# Mutating a minibinder against a DUF3299 protein

A tyrosine on one strand of the target, flanked by a second tyrosine and a tryptophan, forms an aromatic patch at the binding site. The target is a DUF3299 domain-containing protein from Alphaproteobacteria, and the binder is a 77-residue helical miniprotein. Every structure and binding outcome here is computed, not measured.

Target sequence: MTPHPSRRAFMAFAAATLVPSAMPGRALASPYREITWQDLIPKGVPYGEIIGPGQIDAVNDTWVPEYDDNASKVNTRLDGKPVKLPGYIIPFDVTSDGVTSFMLVPYVGACIHTPPPPPNQLVFVTTEKPWPSESMWDAVWVSGRLSAKSMSTQIADVGYQIAAEKIEVYKWD

Starting binder: SIRTIKRQIRYSNEYIEFYKKYSAIEKGEPTGEVDEEDFKIYKLDKKFAGIDLEEPYKKMVKFLEEELKKEEAKAAQ

Predicted complex (target, then binder):
């Protein structure tokens, strides 16, 4: 069975009408560097690999794999840089006005249905302007300053943080 | 628990089959009915993750199956 509880209905409701702005398009440069999830792995470091059975996290009722040492290595050259990264939302803190912190993940199901990816493939995001949807798996661009500072969360160890300055629905290409 | 391990195996196998199916569809192989929203999710997952997502799930299943065998043997005592 494919892993699609509820996320199908959410994406079907998104209708985006794009109107080009009046600005001269080629004259504007984004202050944010578009990066990929591969850019979060230091040059010459392999993607983190599962090397052992790990342990059951009885609190979250999940399996936490044992990764090699590469999984938690972070790309310090990006620390403090204004970046733009696409991914899926897992809400963490929710107010009446929306989500104020969330995990950004590179594939659907991560951390929730299946064990978490390597810590350097997870980003904890905070935003002062609440994101207006509580839906899990929203695909978004997150723009802000990246911190290459590890932290622990309820659902996984995380290698990066972004203080979001802008969050936008991910437009399909 | 045995139940937790079994659930994680089941979900990981579902993701393996999902990625296998839509990888075949992307290559033009006839694989049955296409769900267009699932195919879009497959394409986004592949684009964002930048790796072969089947491989991590296969490794997860391998280790989970070994743990299940140990836990079932322990419970039989």

The binder's helix 2 covers that patch (target Tyr88, Tyr170 and Trp172), helix 1 runs past target Asp61 and His113, and helix 3 rests on target Trp63. Each mutant is made from the incumbent, the best design so far, and compared with it. Mutations are always in the binder.

## Asp38 to Thr and Phe48 to Ile

Both sit in helix 2. Asp38 has no steady contact, while Phe48 packs on target Pro86, Gly87, Tyr88, Pro106 and Tyr170. How does this mutant compare with the incumbent?

Result: It is predicted to bind far more weakly. Ile48 misses Gly87, and binder Ile41 and Asp45 lose target Val108. Isoleucine may fit this surface poorly, though Thr38 could also contribute.

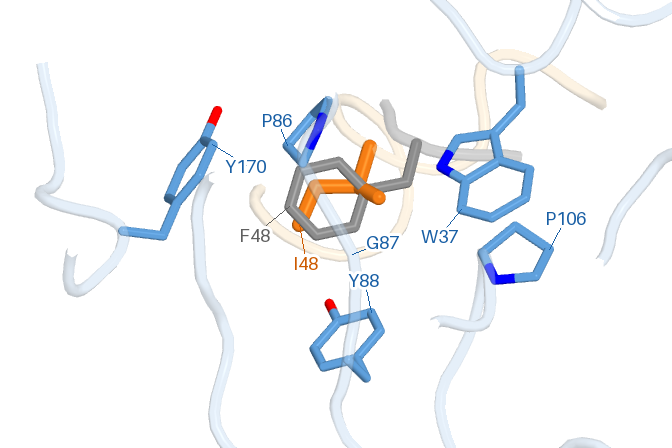
Phe48 to Ile near target Pro86, Gly87 and Tyr88, with the old side chain gray, the new one orange and target residues blue. Each close-up shows one of several predicted models, with close polar atoms joined by dashes; the description keeps to bonds found in a majority of the models.

## Gly50 to Pro and Ile51 to Val

In the loop after helix 2, Gly50 grazes target Gln38 and Ile51 packs on target Tyr47. Do these mutations strengthen the binder's hold?

Result: Yes, predicted binding strengthens, and this mutant becomes the incumbent. Pro50 packs on target Trp37, Gln38, Tyr47 and Gln121, while Val51 keeps Tyr47. Proline plausibly adds nonpolar surface and stiffens the loop, but neither mutation is tested alone.

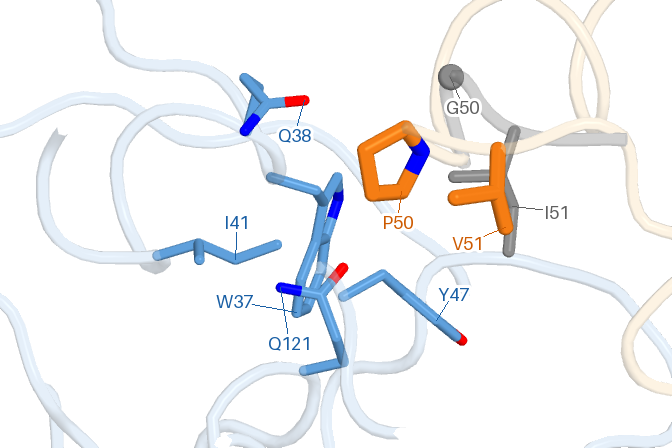
Gly50 to Pro and Ile51 to Val beside target Trp37, Gln38, Tyr47 and Gln121.

## Phe48 to Met

Phe48 spans the target from Pro86 to Tyr170. Would you keep a methionine here or drop it?

Result: Drop it; predicted binding suffers. Met48 gains target Trp37 and loses Tyr170. Its slender, flexible chain may fill the space less snugly.

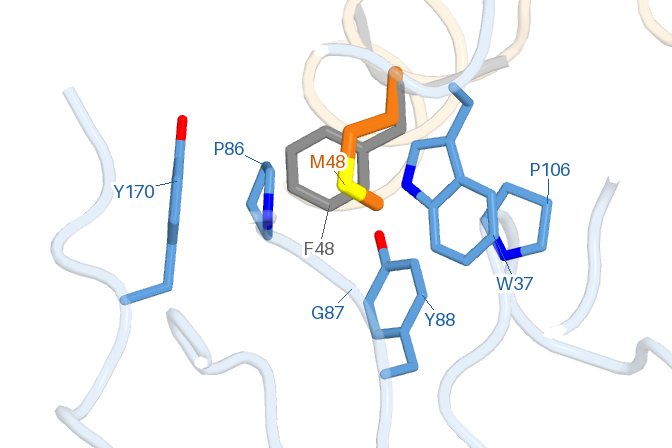
Phe48 to Met among target Trp37, Pro86, Tyr88 and Tyr170.

## Lys40 to Glu and Tyr57 to Phe

Lys40 in helix 2 rests on target Trp172. Tyr57 in helix 3 packs on target Tyr107 and Thr114, hydrogen bonding to the latter. In which direction do these mutations push binding?

Result: Downward, in the prediction. Both new residues keep their packing, but Phe57 has no hydroxyl for Thr114, and binder Tyr15 loses its bond to target His113. The missing hydroxyl or the reversed charge could be responsible.

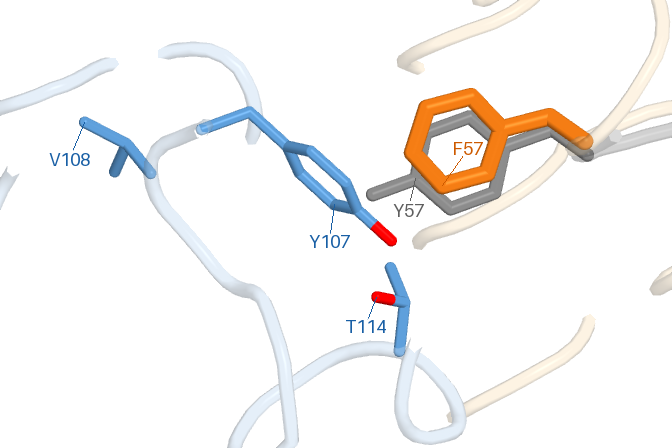
Tyr57 to Phe beside target Tyr107, Val108 and Thr114.

## Tyr15 to Met and Lys59 to Trp

Tyr15 in helix 1 packs on target Met1, Val108, Gly109, His113 and Thr114, with a hydrogen bond to His113. Lys59 in helix 3 leans on target Ile50. What outcome would you anticipate?

Result: A large predicted decline. Neither new residue holds a steady contact, and the binder shifts position. Losing the well-embedded tyrosine is the likelier cause, although the tryptophan may share the blame.

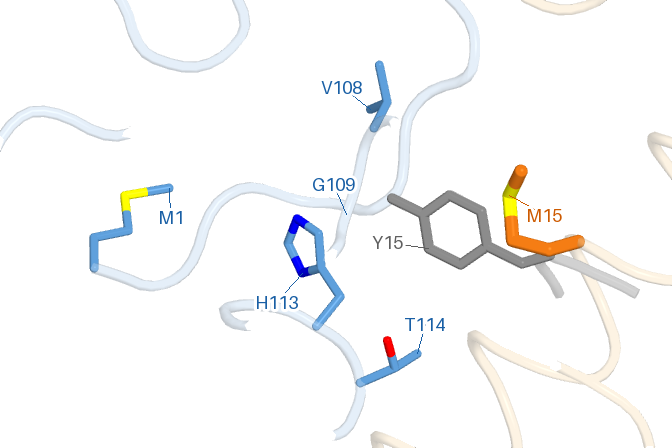
Tyr15 to Met near target Val108, Gly109, His113 and Thr114.

## Ile41 to Met

Ile41 in helix 2 packs on target Val108. Is the effect of methionine on affinity positive, negative or null?

Result: Negative, as modelled. Met41 still touches Val108, so the contacts do not explain the loss.

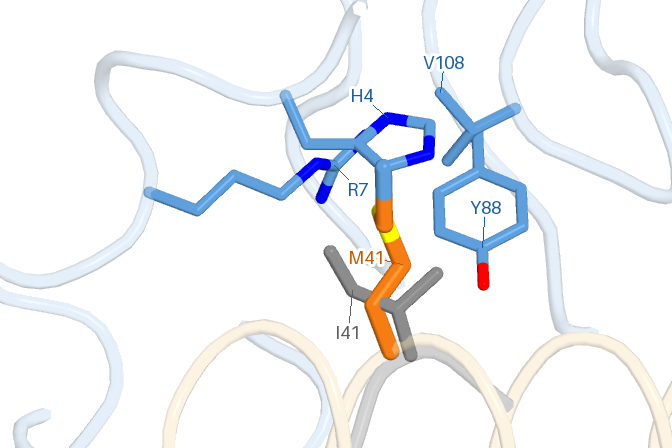
Ile41 to Met near target Tyr88 and Val108.

## Leu64 to Phe

Leu64 in helix 3 sits against target Trp63. How does the phenylalanine mutant compare with the incumbent?

Result: It is expected to bind more weakly. Phe64 keeps Trp63 and adds target Pro115, but binder Thr4 loses target Thr62 and binder Tyr57 loses target Tyr107. The larger ring may nudge the helices out of place.

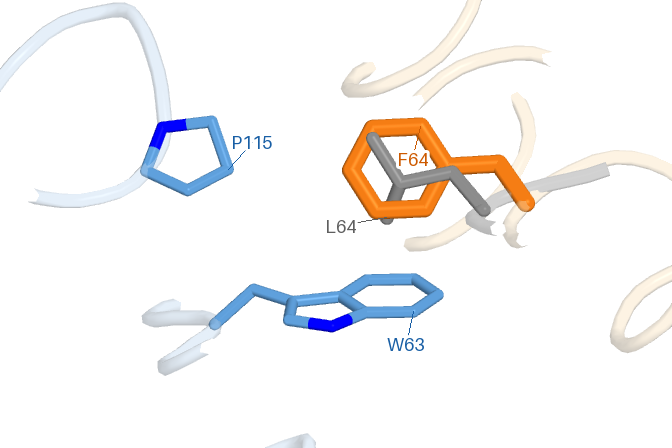
Leu64 to Phe beside target Trp63 and Pro115.

## Phe18 to Tyr

Phe18 in helix 1 touches target Met1, at the chain's tip. Does adding a hydroxyl strengthen the hold?

Result: No, computed binding stays roughly where it was, and the incumbent stands. Tyr18 has no steady partner, suggesting that the Met1 contact matters little.

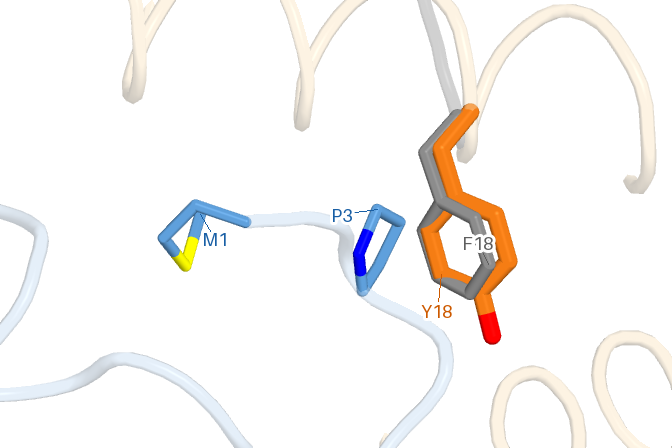
Phe18 to Tyr near target Met1 and Pro3.

## Glu14 to Asp and Phe48 to His

Glu14 in helix 1 only brushes target Met1, while Phe48 occupies the surface around target Pro86 and Tyr88. Would you keep this mutant or drop it?

Result: Drop it; predicted binding suffers badly. Asp14 has no steady contact, and the binder changes pose. His48 hydrogen bonds to target Glu34 and Tyr170 but leaves Gly87, Tyr88 and Pro106. A polar ring probably suits this nonpolar surface poorly, though its effect is not isolated.

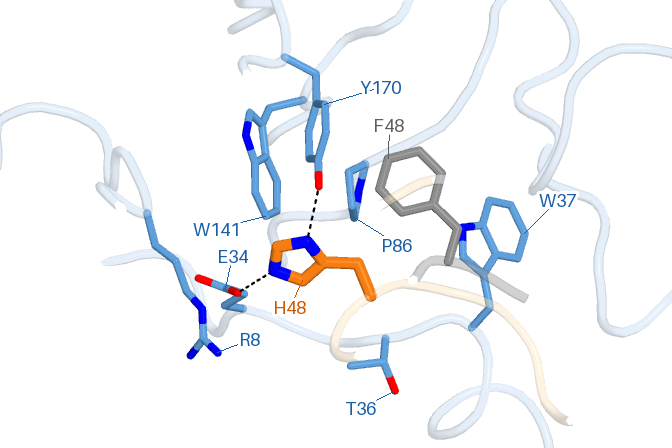
Phe48 to His among target Glu34, Pro86, Trp141 and Tyr170.

## Leu44 to Ile and Ala49 to Gly

Leu44 in helix 2 packs on target Tyr88, Tyr170 and Trp172. Ala49, in the following loop, skims target Pro106 and Tyr107. Which way does binding move?

Result: Sharply downward, in the model. Ile44 and binder Asp45 both lose packing on Tyr88, and Gly49 merely grazes target Trp37. Branching close to the backbone may shorten the reach of residue 44, and glycine may loosen the loop.

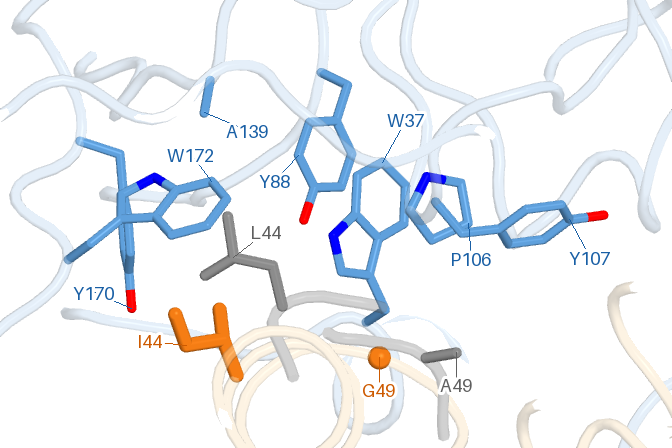
Leu44 to Ile and Ala49 to Gly near target Tyr88, Pro106, Tyr170 and Trp172.

## Arg7 to Tyr

Binder Arg7 in helix 1 forms a salt bridge with target Asp61 and hydrogen bonds to its backbone. What would you anticipate from tyrosine?

Result: Essentially no predicted change, so the incumbent stays. Tyr7 packs on and hydrogen bonds to target His113, while binder Tyr15 loses its bond there and binder Ser1 picks up Asp61. These exchanges appear to cancel.

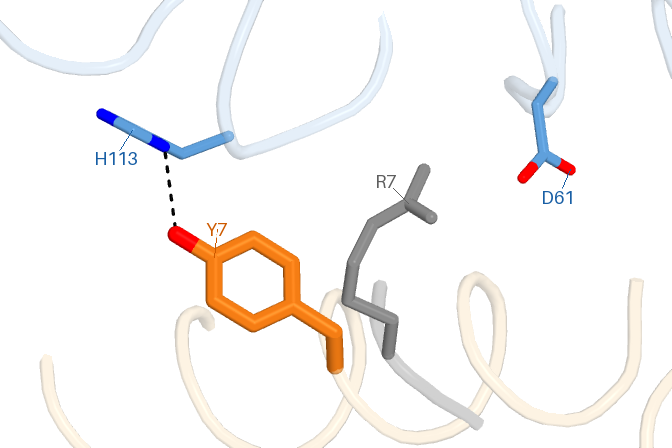
Arg7 to Tyr near target Asp61 and His113.

## Ser12 to Leu

Ser12 in helix 1 makes only glancing contact with target Thr114 and Pro115. Is leucine's effect on affinity positive, negative or null?

Result: Positive, in the prediction, and this mutant becomes the incumbent. Leu12 packs on both residues, probably filling a space that serine leaves open. The gain comes despite binder Tyr15 losing target Val108 and binder Tyr57 losing target Tyr107.

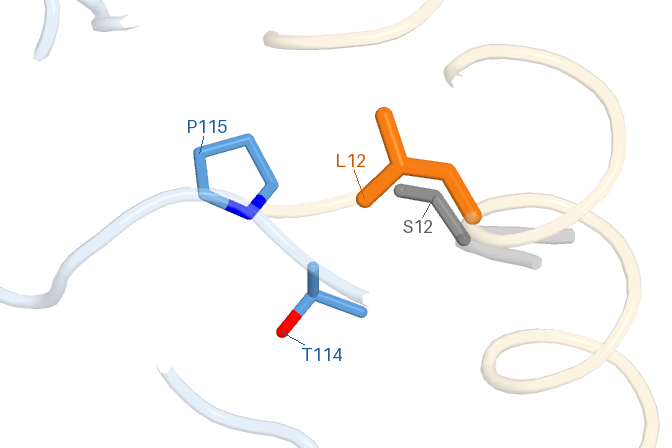
Ser12 to Leu beside target Thr114 and Pro115.

## Ala49 to Phe and Met60 to Val

Loop residue Ala49 lightly touches target Pro106 and Tyr107. Met60 in helix 3 packs on target Ile50, Trp63 and Pro115. How does this mutant compare with the incumbent?

Result: It is modelled as binding far more weakly. Phe49 packs on target Tyr47, Pro106 and Tyr107, and Val60 keeps methionine's partners, yet helix 1 loses contacts with target Asp61, Thr62 and Trp63. Added bulk at 49 or lost length at 60 may unseat the binder.

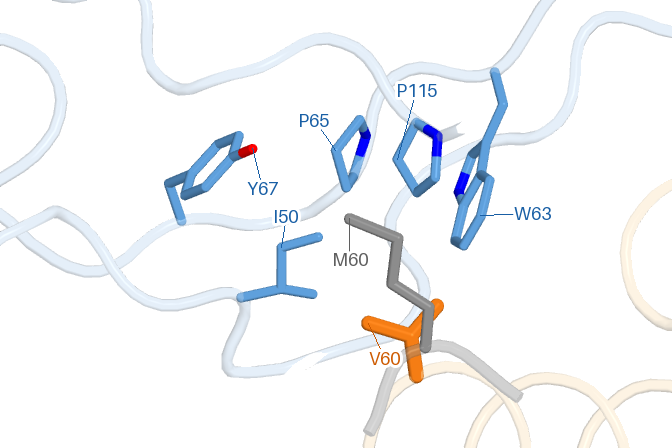
Met60 to Val among target Ile50, Trp63 and Pro115.

## Leu12 to Phe

Leu12 packs on target Thr114 and Pro115. Does a larger side chain strengthen the hold?

Result: No, predicted binding gets much weaker. Phe12 also reaches target Trp63, but binder Gln8 loses that residue, and binder Thr4 loses target Ile56 and Thr62. The space seems to fit leucine, while a ring props helix 1 away.

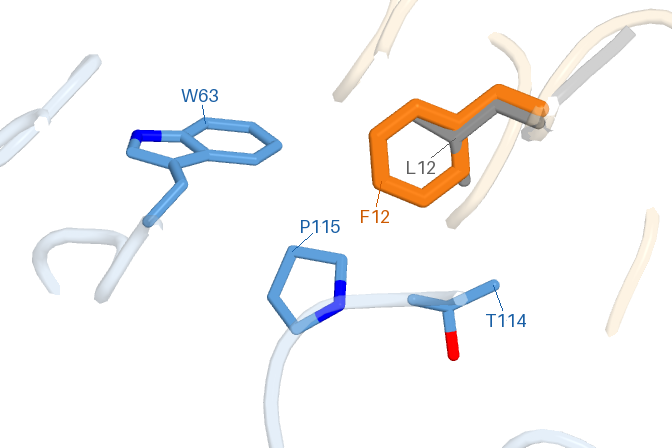
Leu12 to Phe beside target Trp63, Thr114 and Pro115.

## Lys47 to Val and Phe48 to Leu

In helix 2, Lys47 grazes target Tyr170, and Phe48 covers target Pro86, Gly87, Tyr88, Pro106 and Tyr170. Would you keep this mutant or drop it?

Result: Either way; predicted binding hardly shifts, and the incumbent remains. Val47 has no steady partner, and Leu48 packs on target Trp37, Pro86 and Pro106. A ring is apparently not essential, at least alongside Val47. The contacts do not explain why leucine fares better than methionine or isoleucine.

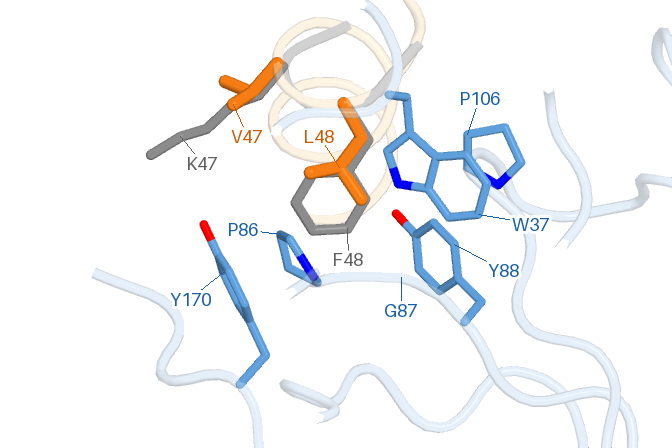
Phe48 to Leu and Lys47 to Val near target Trp37, Pro86, Pro106 and Tyr170.

## Leu44 to Met

Leu44 lies on target Tyr88, Tyr170 and Trp172. In which direction does methionine push binding?

Result: Nowhere; computed binding stays put, as does the incumbent. Met44 keeps the same partners, including the Tyr88 that isoleucine misses, which suggests that reach matters here.

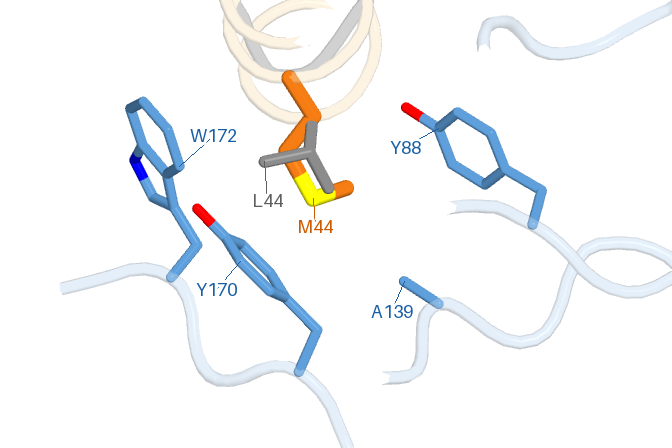
Leu44 to Met against target Tyr88, Tyr170 and Trp172.

## Ile41 to Leu and Phe48 to Arg

Ile41 packs on target Val108, and Phe48 on the surface around target Pro86. What outcome would you anticipate?

Result: A predicted decline. Leu41 leaves Val108 and only skims target Tyr88, while Arg48 packs on just Trp37 and Pro86. Binder Leu44 loses its packing on Tyr88, and binder Asp45 a hydrogen bond to it. A charge probably suits this surface poorly, though Leu41 may also contribute.

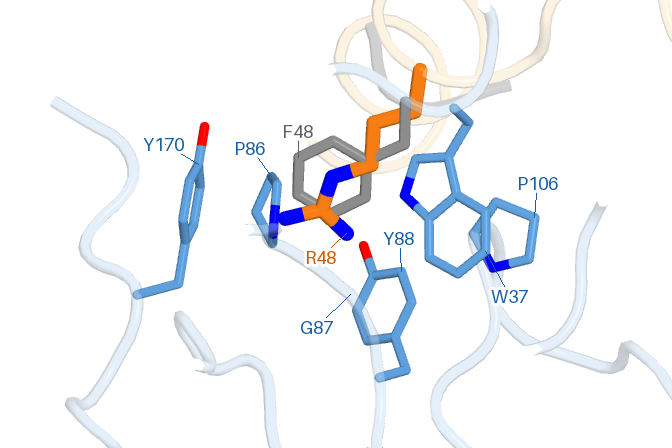
Phe48 to Arg among target Trp37, Pro86, Tyr88 and Pro106.

## The best design

The final incumbent carries Ser12 to Leu, Gly50 to Pro and Ile51 to Val. It is predicted to bind far better than the start, with a confidently modelled interface.

Final binder: SIRTIKRQIRYLNEYIEFYKKYSAIEKGEPTGEVDEEDFKIYKLDKKFAPVDLEEPYKKMVKFLEEELKKEEAKAAQ

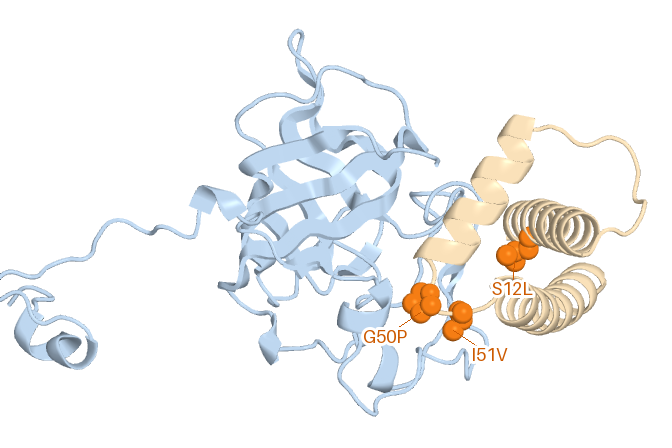
The final complex, with the target pale blue, the binder pale orange and side chains that differ from the start as orange spheres.

## What this target wants

Along helix 2, the predictions favor nonpolar packing: isoleucine at 41 against target Val108, leucine or methionine at 44 on the aromatic patch, and phenylalanine at 48 over target Pro86 (or leucine, paired with Val47). Binder Asp45, never mutated, hydrogen bonds to target Tyr88 and the Val108 backbone. In the loop, the Pro50 and Val51 pair is favored near target Trp37 and Tyr47.

On helix 1, the predictions favor a medium-sized nonpolar residue, leucine, at 12 against target Thr114 and Pro115. Positions 7 and 18 tolerate tyrosine. On helix 3, leucine is preferred at 64 against target Trp63. Binder Tyr15, Tyr57 and Met60 also look worth retaining, although each is only changed alongside another mutation.

The models argue against phenylalanine at 12 or 64 and methionine at 41 or 48. On the weaker evidence of paired mutations, they also disfavor polar, charged or beta-branched residues at 48, isoleucine at 44, and glycine or phenylalanine at 49. Extra bulk appears to help only where it fills a gap without displacing the rest of the binder.